The target is the HSR domain of the mouse protein Component of Sp100-rs.

Target sequence: GSPRMSTEQENTEMHLIECMLKHFKIQKVAISNAIRSTFPFLESLRDREFITGKMYEDLLDSCRSLVPVDKVIYRALEELEKKFDMTVLCKLFNEVNMEKYPDLNLLRRSFECGAK

Starting nanobody, numbered sequentially along the chain: QLQLVESGGGLVQPGGSLRLSCEASGSSSGIFAMAWYRQAPGKQRELVAWITYSGYIHYADSVKGRFTISRDNAKNTVYLQMNSLRPEDTAIYYCAADQWEWLRPREHWGKGTPVTVSS

Backbone model:
Amino acid sequence: GSPRMSTEQENTEMHLIECMLKHFKIQKVAISNAIRSTFPFLESLRDREFITGKMYEDLLDSCRSLVPVDKVIYRALEELEKKFDMTVLCKLFNEVNMEKYPDLNLLRRSFECGAK
Amino acid sequence: QLQLVESGGGLVQPGGSLRLSCEASGSSSGIFAMAWYRQAPGKQRELVAWITYSGYIHYADSVKGRFTISRDNAKNTVYLQMNSLRPEDTAIYYCAADQWEWLRPREHWGKGTPVTVSS
């Protein structure tokens, strides 16, 4: 028969996701402060379809209406929270974002402590 | 080193079906999402579908209702069932995986499997 993932391995990986979500929720303000410009963060989310084109345009309209960037980013992070899985962290801390937003480095490391 | 190996591509007539597979081998722990992208000649690579470890699935609008992504976590394998194929589906199809290992998020890509839809 087909090989099956063990129940123990499945439980461990789901526990990791739950722990990371908990930590993501706690860190949303800090993450929004670290992402100081919308480009390329919002465009990468739209291009990978983590946010809809409509939501992307609404977020940019907020910027045109002089809503502070960190509040615009926070709203995007709320959307990511709703569909959270480890892929959200993989995209958040990808090479492009880490280079553009160096303050994310300490935040990425804080997820290491939360993963215990 | 994580490696992604695609299979199942080929030549098929319009209206036909193909099932693509992508197996992750090597250091495969911590794979939390797998995806299919495609690239036609002269075009940018575009998302086809992705599936997360927790079971969330997303499809590009151009393939909704015709393609189905699925995964077998025990085999670290993702599948793409492609039905009602059209000439515009002709492309190289790439598997991608998001891995979280030692706080190093890594995006991995396969070499691609060609799909040609023509009579």
């Amino acid at each position: 028969g087909s090989p099956r993932m063990s129940t123990e391995q499945e439980n461990t990986e789901m526990h990791l996701i739950e722990c990371m979500l908990k930590h993501f929720k706690i860190q949303k303000v800090a993450i929004s402060n670290a992402i100081r410009s919308t480009f390329p963060f919002l465009e990468s989310l739209r291009d990978r379809e983590f946010i809809t084109g409509k939501m992307y345009e609404d977020l940019l309209d907020s910027c045109r209406s002089l809503v502070p960037v960190d509040k615009v980013i926070y709203r995007a992070l709320e959307e990511l929270e709703k569909k959270f899985d480890m892929t959200v962290l993989c995209k958040l801390f990808n090479e492009v974002n880490m280079e553009k937003y160096p303050d994310l480095n300490l935040l990425r490391r804080s997820f290491e402590c939360g993963a215990k | 080193q994580l490696q992604l190996v695609e299979s199942g591509g080929g030549l098929v007539q319009p209206g036909g079906s193909l099932r693509l597979s992508c197996e992750a081998s090597g250091s495969s722990s911590g794979i939390f999402a797998m995806a299919w992208y495609r690239q036609a000649p002269g075009k940018q690579r575009e998302l086809v579908a992705w599936i997360t470890y927790s079971g969330y699935i997303h499809y590009a609008d151009s393939v909704k209702g015709r393609f189905t992504i699925s995964r077998d976590n025990a085999k670290n394998t993702v599948y793409l069932q492609m039905n009602s194929l059209r000439p515009e589906d002709t492309a190289i199809y790439y598997c991608a995986a998001d891995q979280w290992e030692w706080l190093r998020p890594r995006e991995h890509w396969g070499k691609g499997t060609p799909v040609t839809v023509s009579s």

All structures and effects here come from computational prediction, with nothing measured in a lab.

The first step is G30I+D98E. The binder's Gly30 in CDR1 only grazes target Glu13, while Asp98 in CDR3 hydrogen-bonds to target Thr87, rests on Cys90 and forms a salt bridge with Lys91. The result is a large predicted loss, so the starting design remains the reference. No reliable pose emerges, and the two mutations' effects cannot be separated.

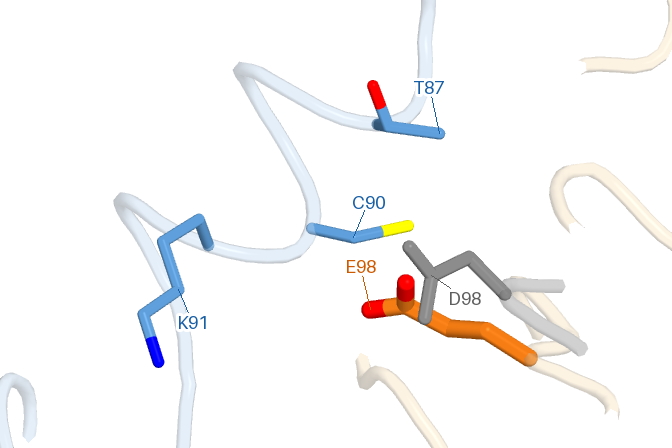
D98E beside target Thr87, Cys90 and Lys91, with the old side chain in gray, the new one in orange and target residues in blue. In every panel, a dashed line is a polar contact in that particular model; the text follows the consensus of the predictions, so the two can differ.

L103G removes a CDR3 side chain that lies against target Glu112. This variant outperforms the start in silico and becomes the reference. The Gly103 backbone hydrogen-bonds to target Arg108, and binder Trp100 now reaches target Phe111. A smaller, more flexible residue may let the loop settle closer to that helix.

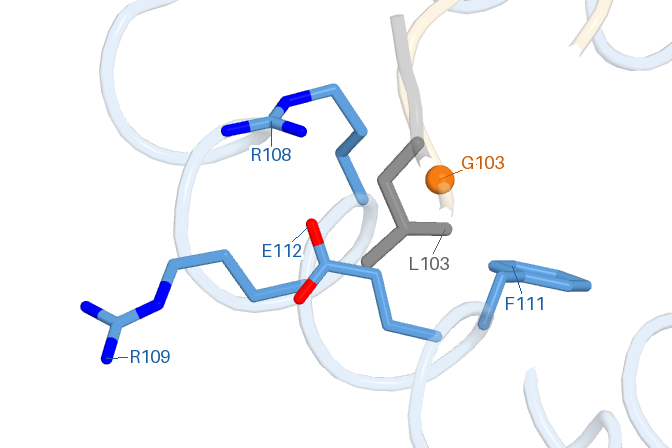
L103G with target Arg108, Phe111 and Glu112.

Y53I+P105M changes the CDR2 tyrosine touching target Glu10 and Glu13, and the CDR3 proline touching target Cys90 and Phe93. The variant is predicted to bind far more weakly. It has no dependable pose to inspect, but lost aromatic packing, a less constrained CDR3 or both could be responsible.

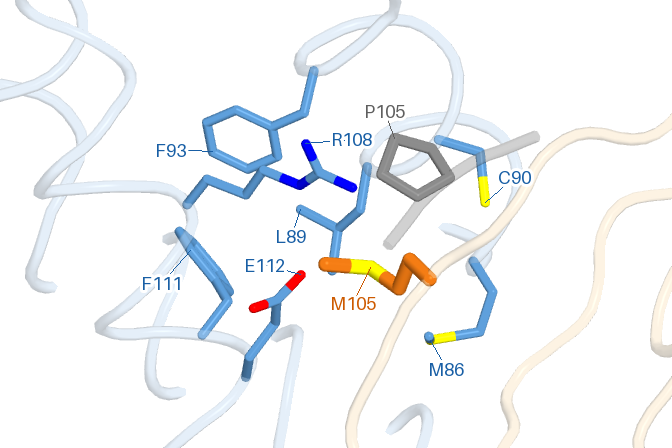
P105M among target residues including Cys90, Phe93 and Arg108.

A33L enlarges a CDR1 alanine that sits against target Thr87. The predicted gain is large, and the mutation joins L103G in the reference. Leucine keeps Thr87 and extends to target Phe50, probably filling hydrophobic space that alanine leaves open. In CDR2, Tyr53 gains a backbone hydrogen bond to target Asp85, and Tyr56 meets target Lys83.

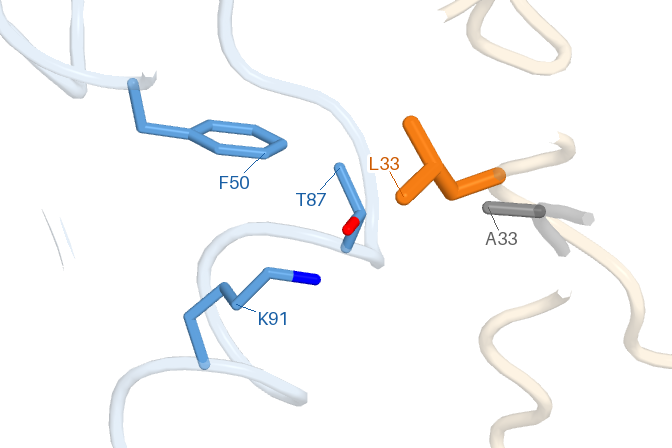
A33L with target Phe50, Thr87 and Lys91.

Next, D98E alone lengthens the binder's acidic side chain facing target Thr87, Cys90 and Lys91. Predicted binding is essentially unchanged, and the reference keeps aspartate. Glutamate makes the same interactions, so the extra length seems tolerable in this background, although contacts shift elsewhere.

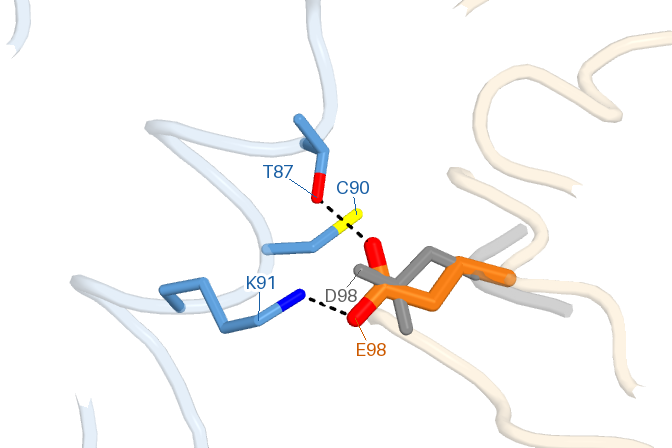
D98E with target Thr87, Cys90 and Lys91.

I57T replaces a CDR2 isoleucine that just brushes target Lys83. It underperforms the reference in silico. Threonine makes no consistent target contact, and binder Ser54 loses its hydrogen bonds to target Asp85. The isoleucine may therefore matter indirectly, by supporting the shape of the loop.

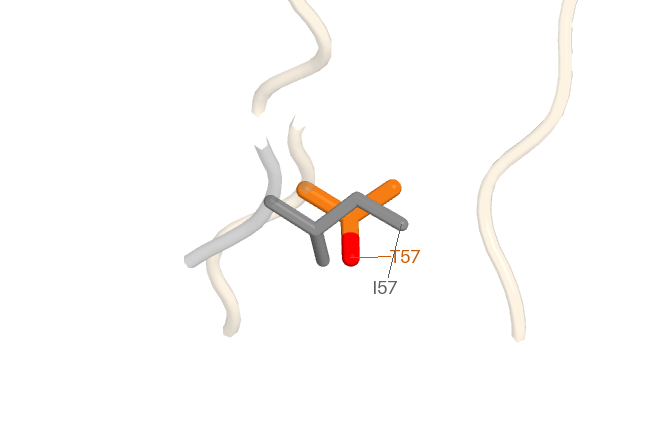
I57T, with no target residue near enough to be drawn.

F32A+S54K trims a CDR1 phenylalanine that contacts target Glu13, Leu16, Ile17, Asp85 and Met86, and replaces the CDR2 serine hydrogen-bonded to Asp85. The pair is predicted to bind more tightly, and both mutations enter the reference. Ala32 sits on target Met86 and Thr87, while Lys54 keeps the backbone bond to Asp85 and lies along target Met14 and Ile17. Lysine's long aliphatic stem may use room vacated by the ring, but neither mutation can be credited alone.

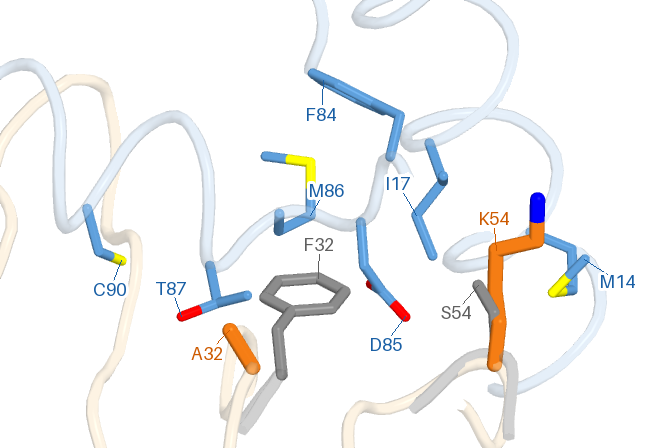
F32A+S54K with target Met14, Ile17, Asp85, Met86 and Thr87.

P105S puts a small polar residue in place of the CDR3 proline resting on target Cys90 and Phe93. This brings a predicted loss. Serine hydrogen-bonds to the Cys90 backbone but gives up Phe93, and binder Asp98 and Trp100 lose target Thr87 and Phe111, respectively. The new bond apparently cannot make up for proline's packing and rigidity.

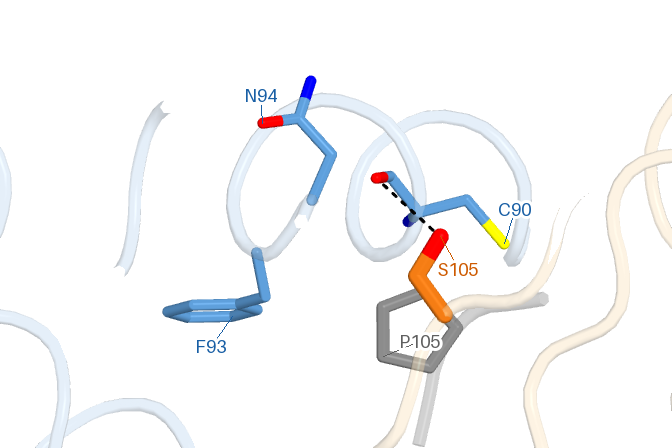
P105S with target Cys90, Phe93 and Asn94.

K54W exchanges the binder lysine lying on target Met14, Ile17 and Asp85 for tryptophan. Predicted binding falls sharply. The nanobody adopts a different pose, with Trp54 against target Met20, His23 and Cys113. This suggests that the broad, rigid ring does not fit where a serine or a flexible lysine can.

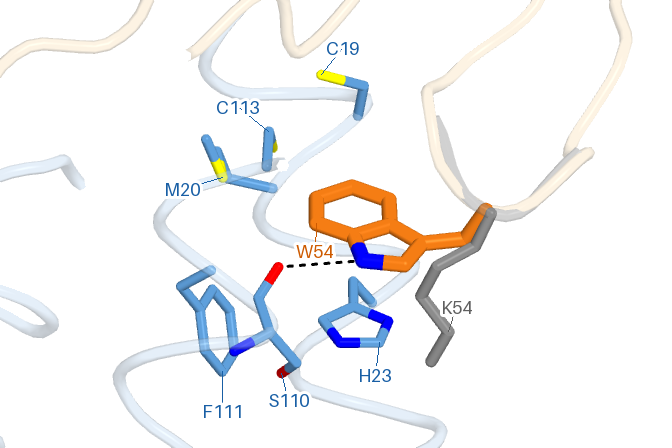
K54W near target Met20, His23 and Cys113, with the old binder laid onto the new pose.

In E107W, the residue replaced is a CDR3 glutamate that forms a salt bridge with target Arg48 in the reference. The variant underperforms by a wide margin in silico and cannot be placed with confidence. Losing the charge pair and adding bulk are both plausible causes.

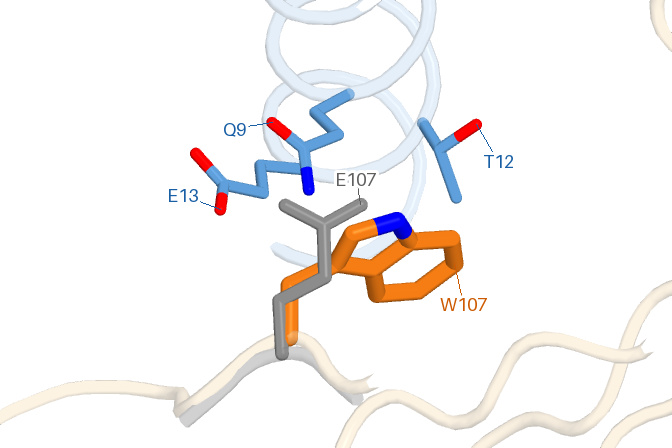
E107W near target Gln9, Thr12 and Glu13, with the old binder laid onto the new pose.

G30H adds a side chain where CDR1 only skims target Glu13. The prediction stays about level, so the reference retains glycine. Histidine hydrogen-bonds to Glu13 and touches target Met86. Those added contacts do not explain why there is no benefit.

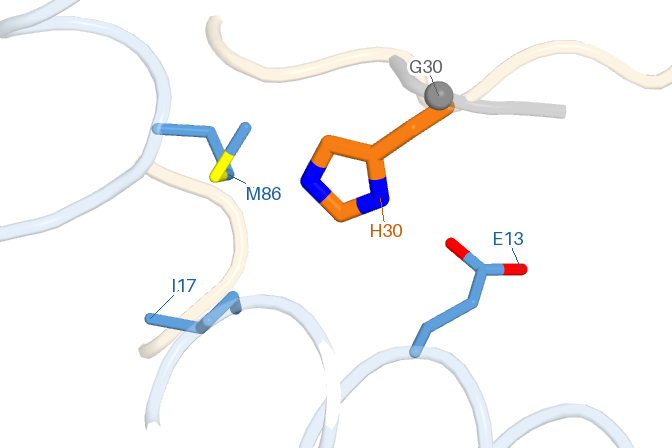
G30H with target Glu13, Ile17 and Met86.

D98E+W102D alters the CDR3 aspartate at target Thr87, Cys90 and Lys91, along with a tryptophan lying on target Ala115 and Lys116. Together they give a predicted loss. Glu98 keeps its partners and adds a salt bridge to target Arg48, whereas Asp102 hardly reaches target Glu112. Lost tryptophan packing may contribute, though this step does not isolate it.

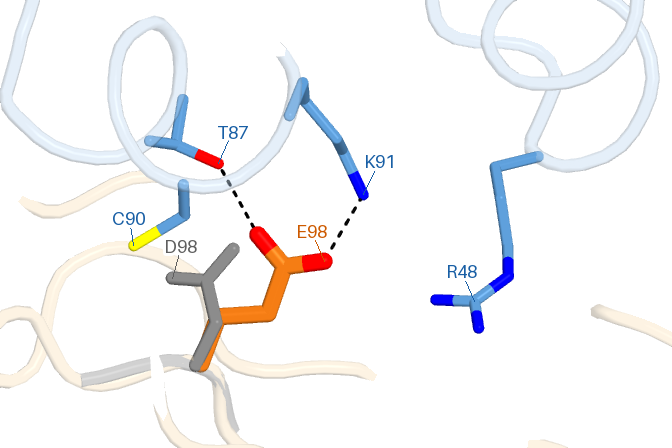
D98E with target Arg48, Thr87, Cys90 and Lys91.

L33T+H58R replaces the CDR1 leucine on target Phe50 and Thr87, and the CDR2 histidine hydrogen-bonded to target Glu49. Binding is predicted to be much weaker. Thr33 hydrogen-bonds to Thr87 but loses Phe50. Arg58 bonds to the Glu49 backbone while bringing its positive charge near target Lys83, and CDR2 loses hydrogen bonds to target Asp85. Poorer hydrophobic filling and charge repulsion could each play a part.

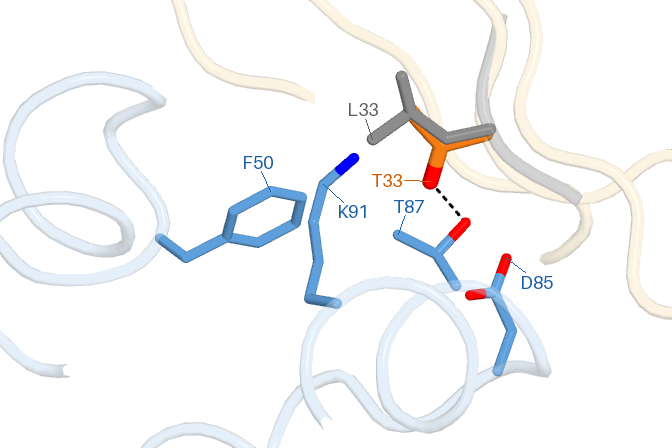
L33T with target Phe50, Asp85, Thr87 and Lys91.

H58V changes only that binder histidine, which both packs against and hydrogen-bonds to target Glu49. In silico, it underperforms the reference. Valine still touches Glu49 but has no side-chain donor, which suggests that the hydrogen bond is useful.

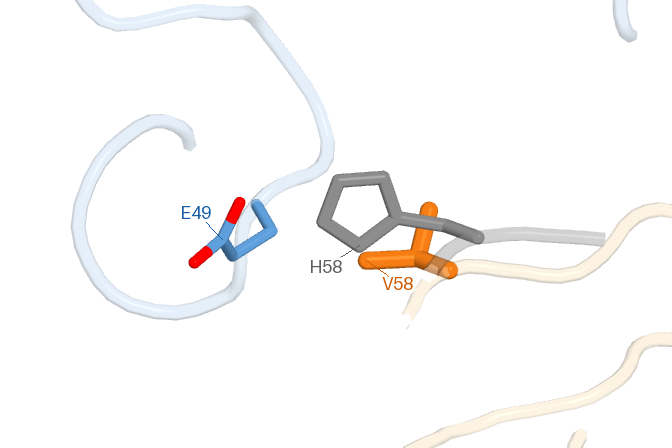
H58V beside target Glu49.

D98L places a similarly sized nonpolar residue at the binder position facing target Thr87, Cys90 and Lys91. A large predicted loss follows, with no trustworthy pose. Leucine's side chain can supply neither the hydrogen bond nor the salt bridge, the likely reason it is a poor substitute.

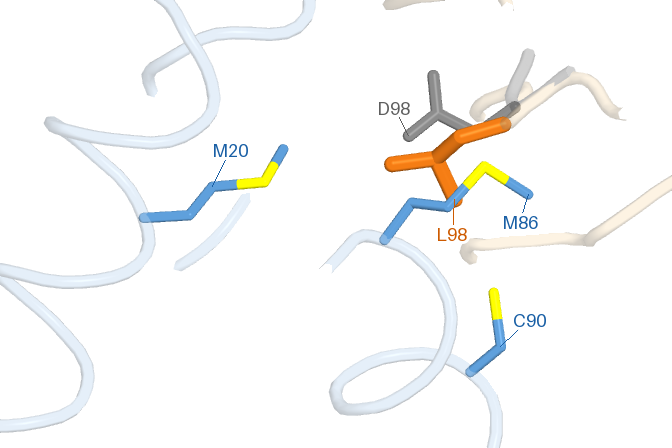
D98L near target Met20, Met86 and Cys90, with the old binder laid onto the new pose.

W100M swaps out the CDR3 tryptophan that spans target Met86, Leu89, Cys90, Phe93 and Phe111. The variant is predicted to bind far more weakly. Methionine reaches only Met86 and Cys90, so hydrophobic character alone seems insufficient: this patch appears to need the breadth of the ring.

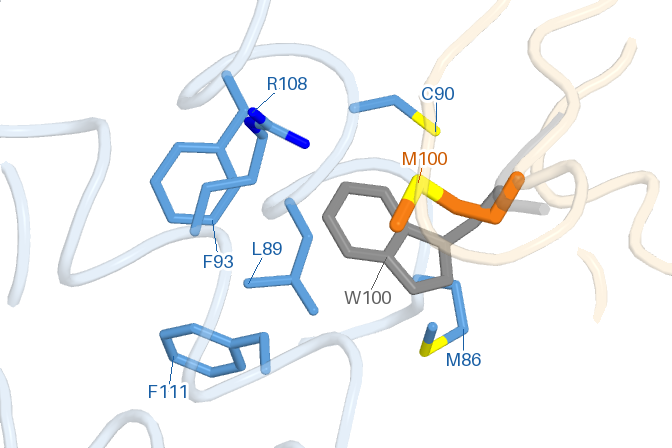
W100M with target Met86, Leu89, Cys90, Phe93 and Phe111.

D98E now comes alone on the reference carrying F32A+S54K, where Asp98 still engages target Thr87, Cys90 and Lys91. This time it gives a predicted loss. Glutamate holds Cys90 and Lys91 but loses Thr87, and binder Thr52 loses target Asp85. Since the same mutation is neutral in the earlier background, tolerance for the longer acid probably depends on how the neighboring loops sit.

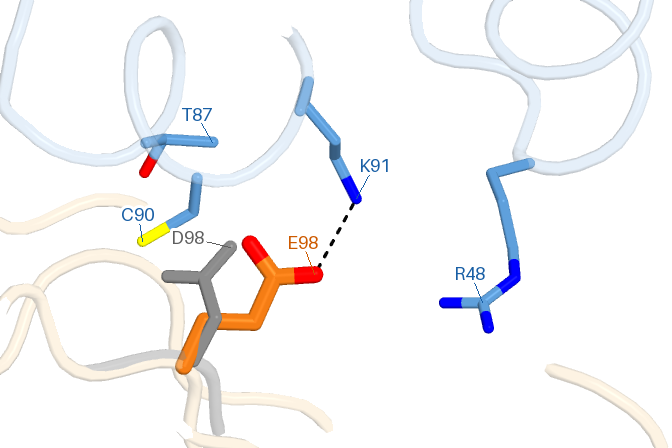
D98E alongside target Arg48, Thr87, Cys90 and Lys91.

Y56F+H58F puts phenylalanines in CDR2, where Tyr56 leans on target Lys83 and His58 hydrogen-bonds to target Glu49. The pair underperforms slightly in silico. Both rings keep their packing partners, but the bond to Glu49 disappears. That loss may explain the dip, as with valine, though Y56F could also contribute.

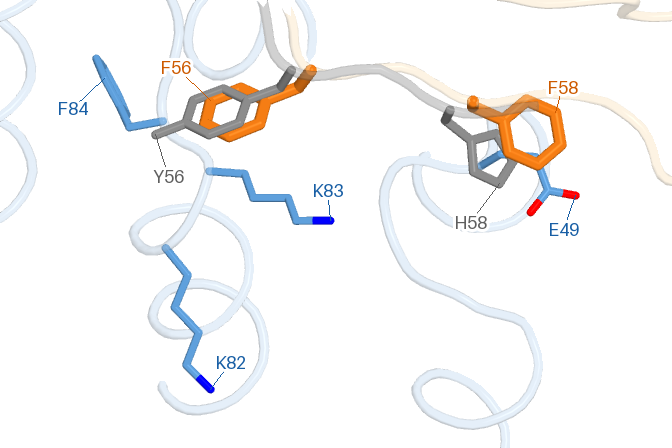
Y56F+H58F with target Glu49, Lys82, Lys83 and Phe84.

W50K replaces a CDR2 tryptophan that hydrogen-bonds to the backbone of target Arg48 and rests against target Phe50. The predicted loss is large, and no convincing pose remains. Lysine probably cannot reproduce the ring's packing, and it would bring a positive charge close to Arg48.

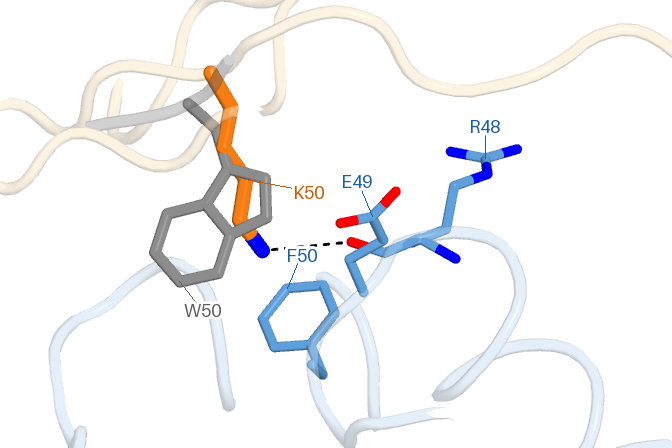
W50K with target Arg48, Glu49 and Phe50.

The best design of the series carries F32A+A33L+S54K+L103G. It far outperforms the start in silico, and its interface is modelled with confidence.

Final sequence: QLQLVESGGGLVQPGGSLRLSCEASGSSSGIALMAWYRQAPGKQRELVAWITYKGYIHYADSVKGRFTISRDNAKNTVYLQMNSLRPEDTAIYYCAADQWEWGRPREHWGKGTPVTVSS

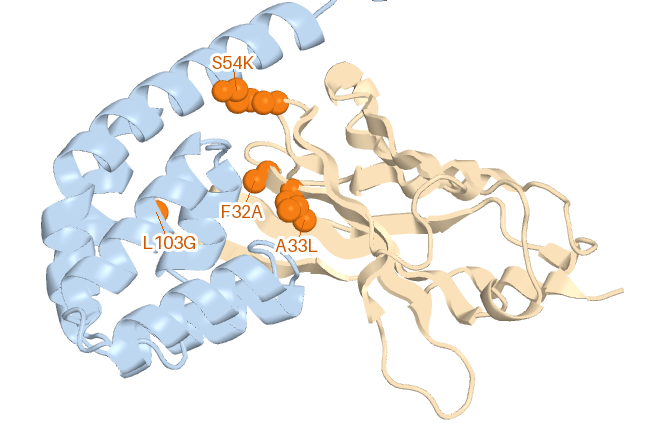
The whole final complex, with the target in pale blue, the binder in pale orange and side chains that differ from the start as orange spheres.

Against this target, the predictions favor well-fitted hydrophobic side chains in two areas. In CDR3, a broad Trp100 and a compact Pro105 cover the patch around target Cys90 and Phe93, with Gly103 apparently letting the backbone approach target Arg108. Around target Phe50, the binder does best with an aliphatic Leu33 and an aromatic Trp50. A small Ala32 paired with a long, flexible Lys54 is also favored, with the lysine lying along target Met14 and Ile17.

The favored polar contacts are a short acid at binder position 98 for target Thr87 and Lys91, Glu107 for target Arg48, His58 as a hydrogen-bond partner for target Glu49, and Thr52 and the CDR2 backbone for target Asp85. The predictions argue against replacing those binder acids with hydrophobic residues, shrinking Trp50 or Trp100, putting tryptophan at position 54, or trading Ile57 or Pro105 for a small polar side chain.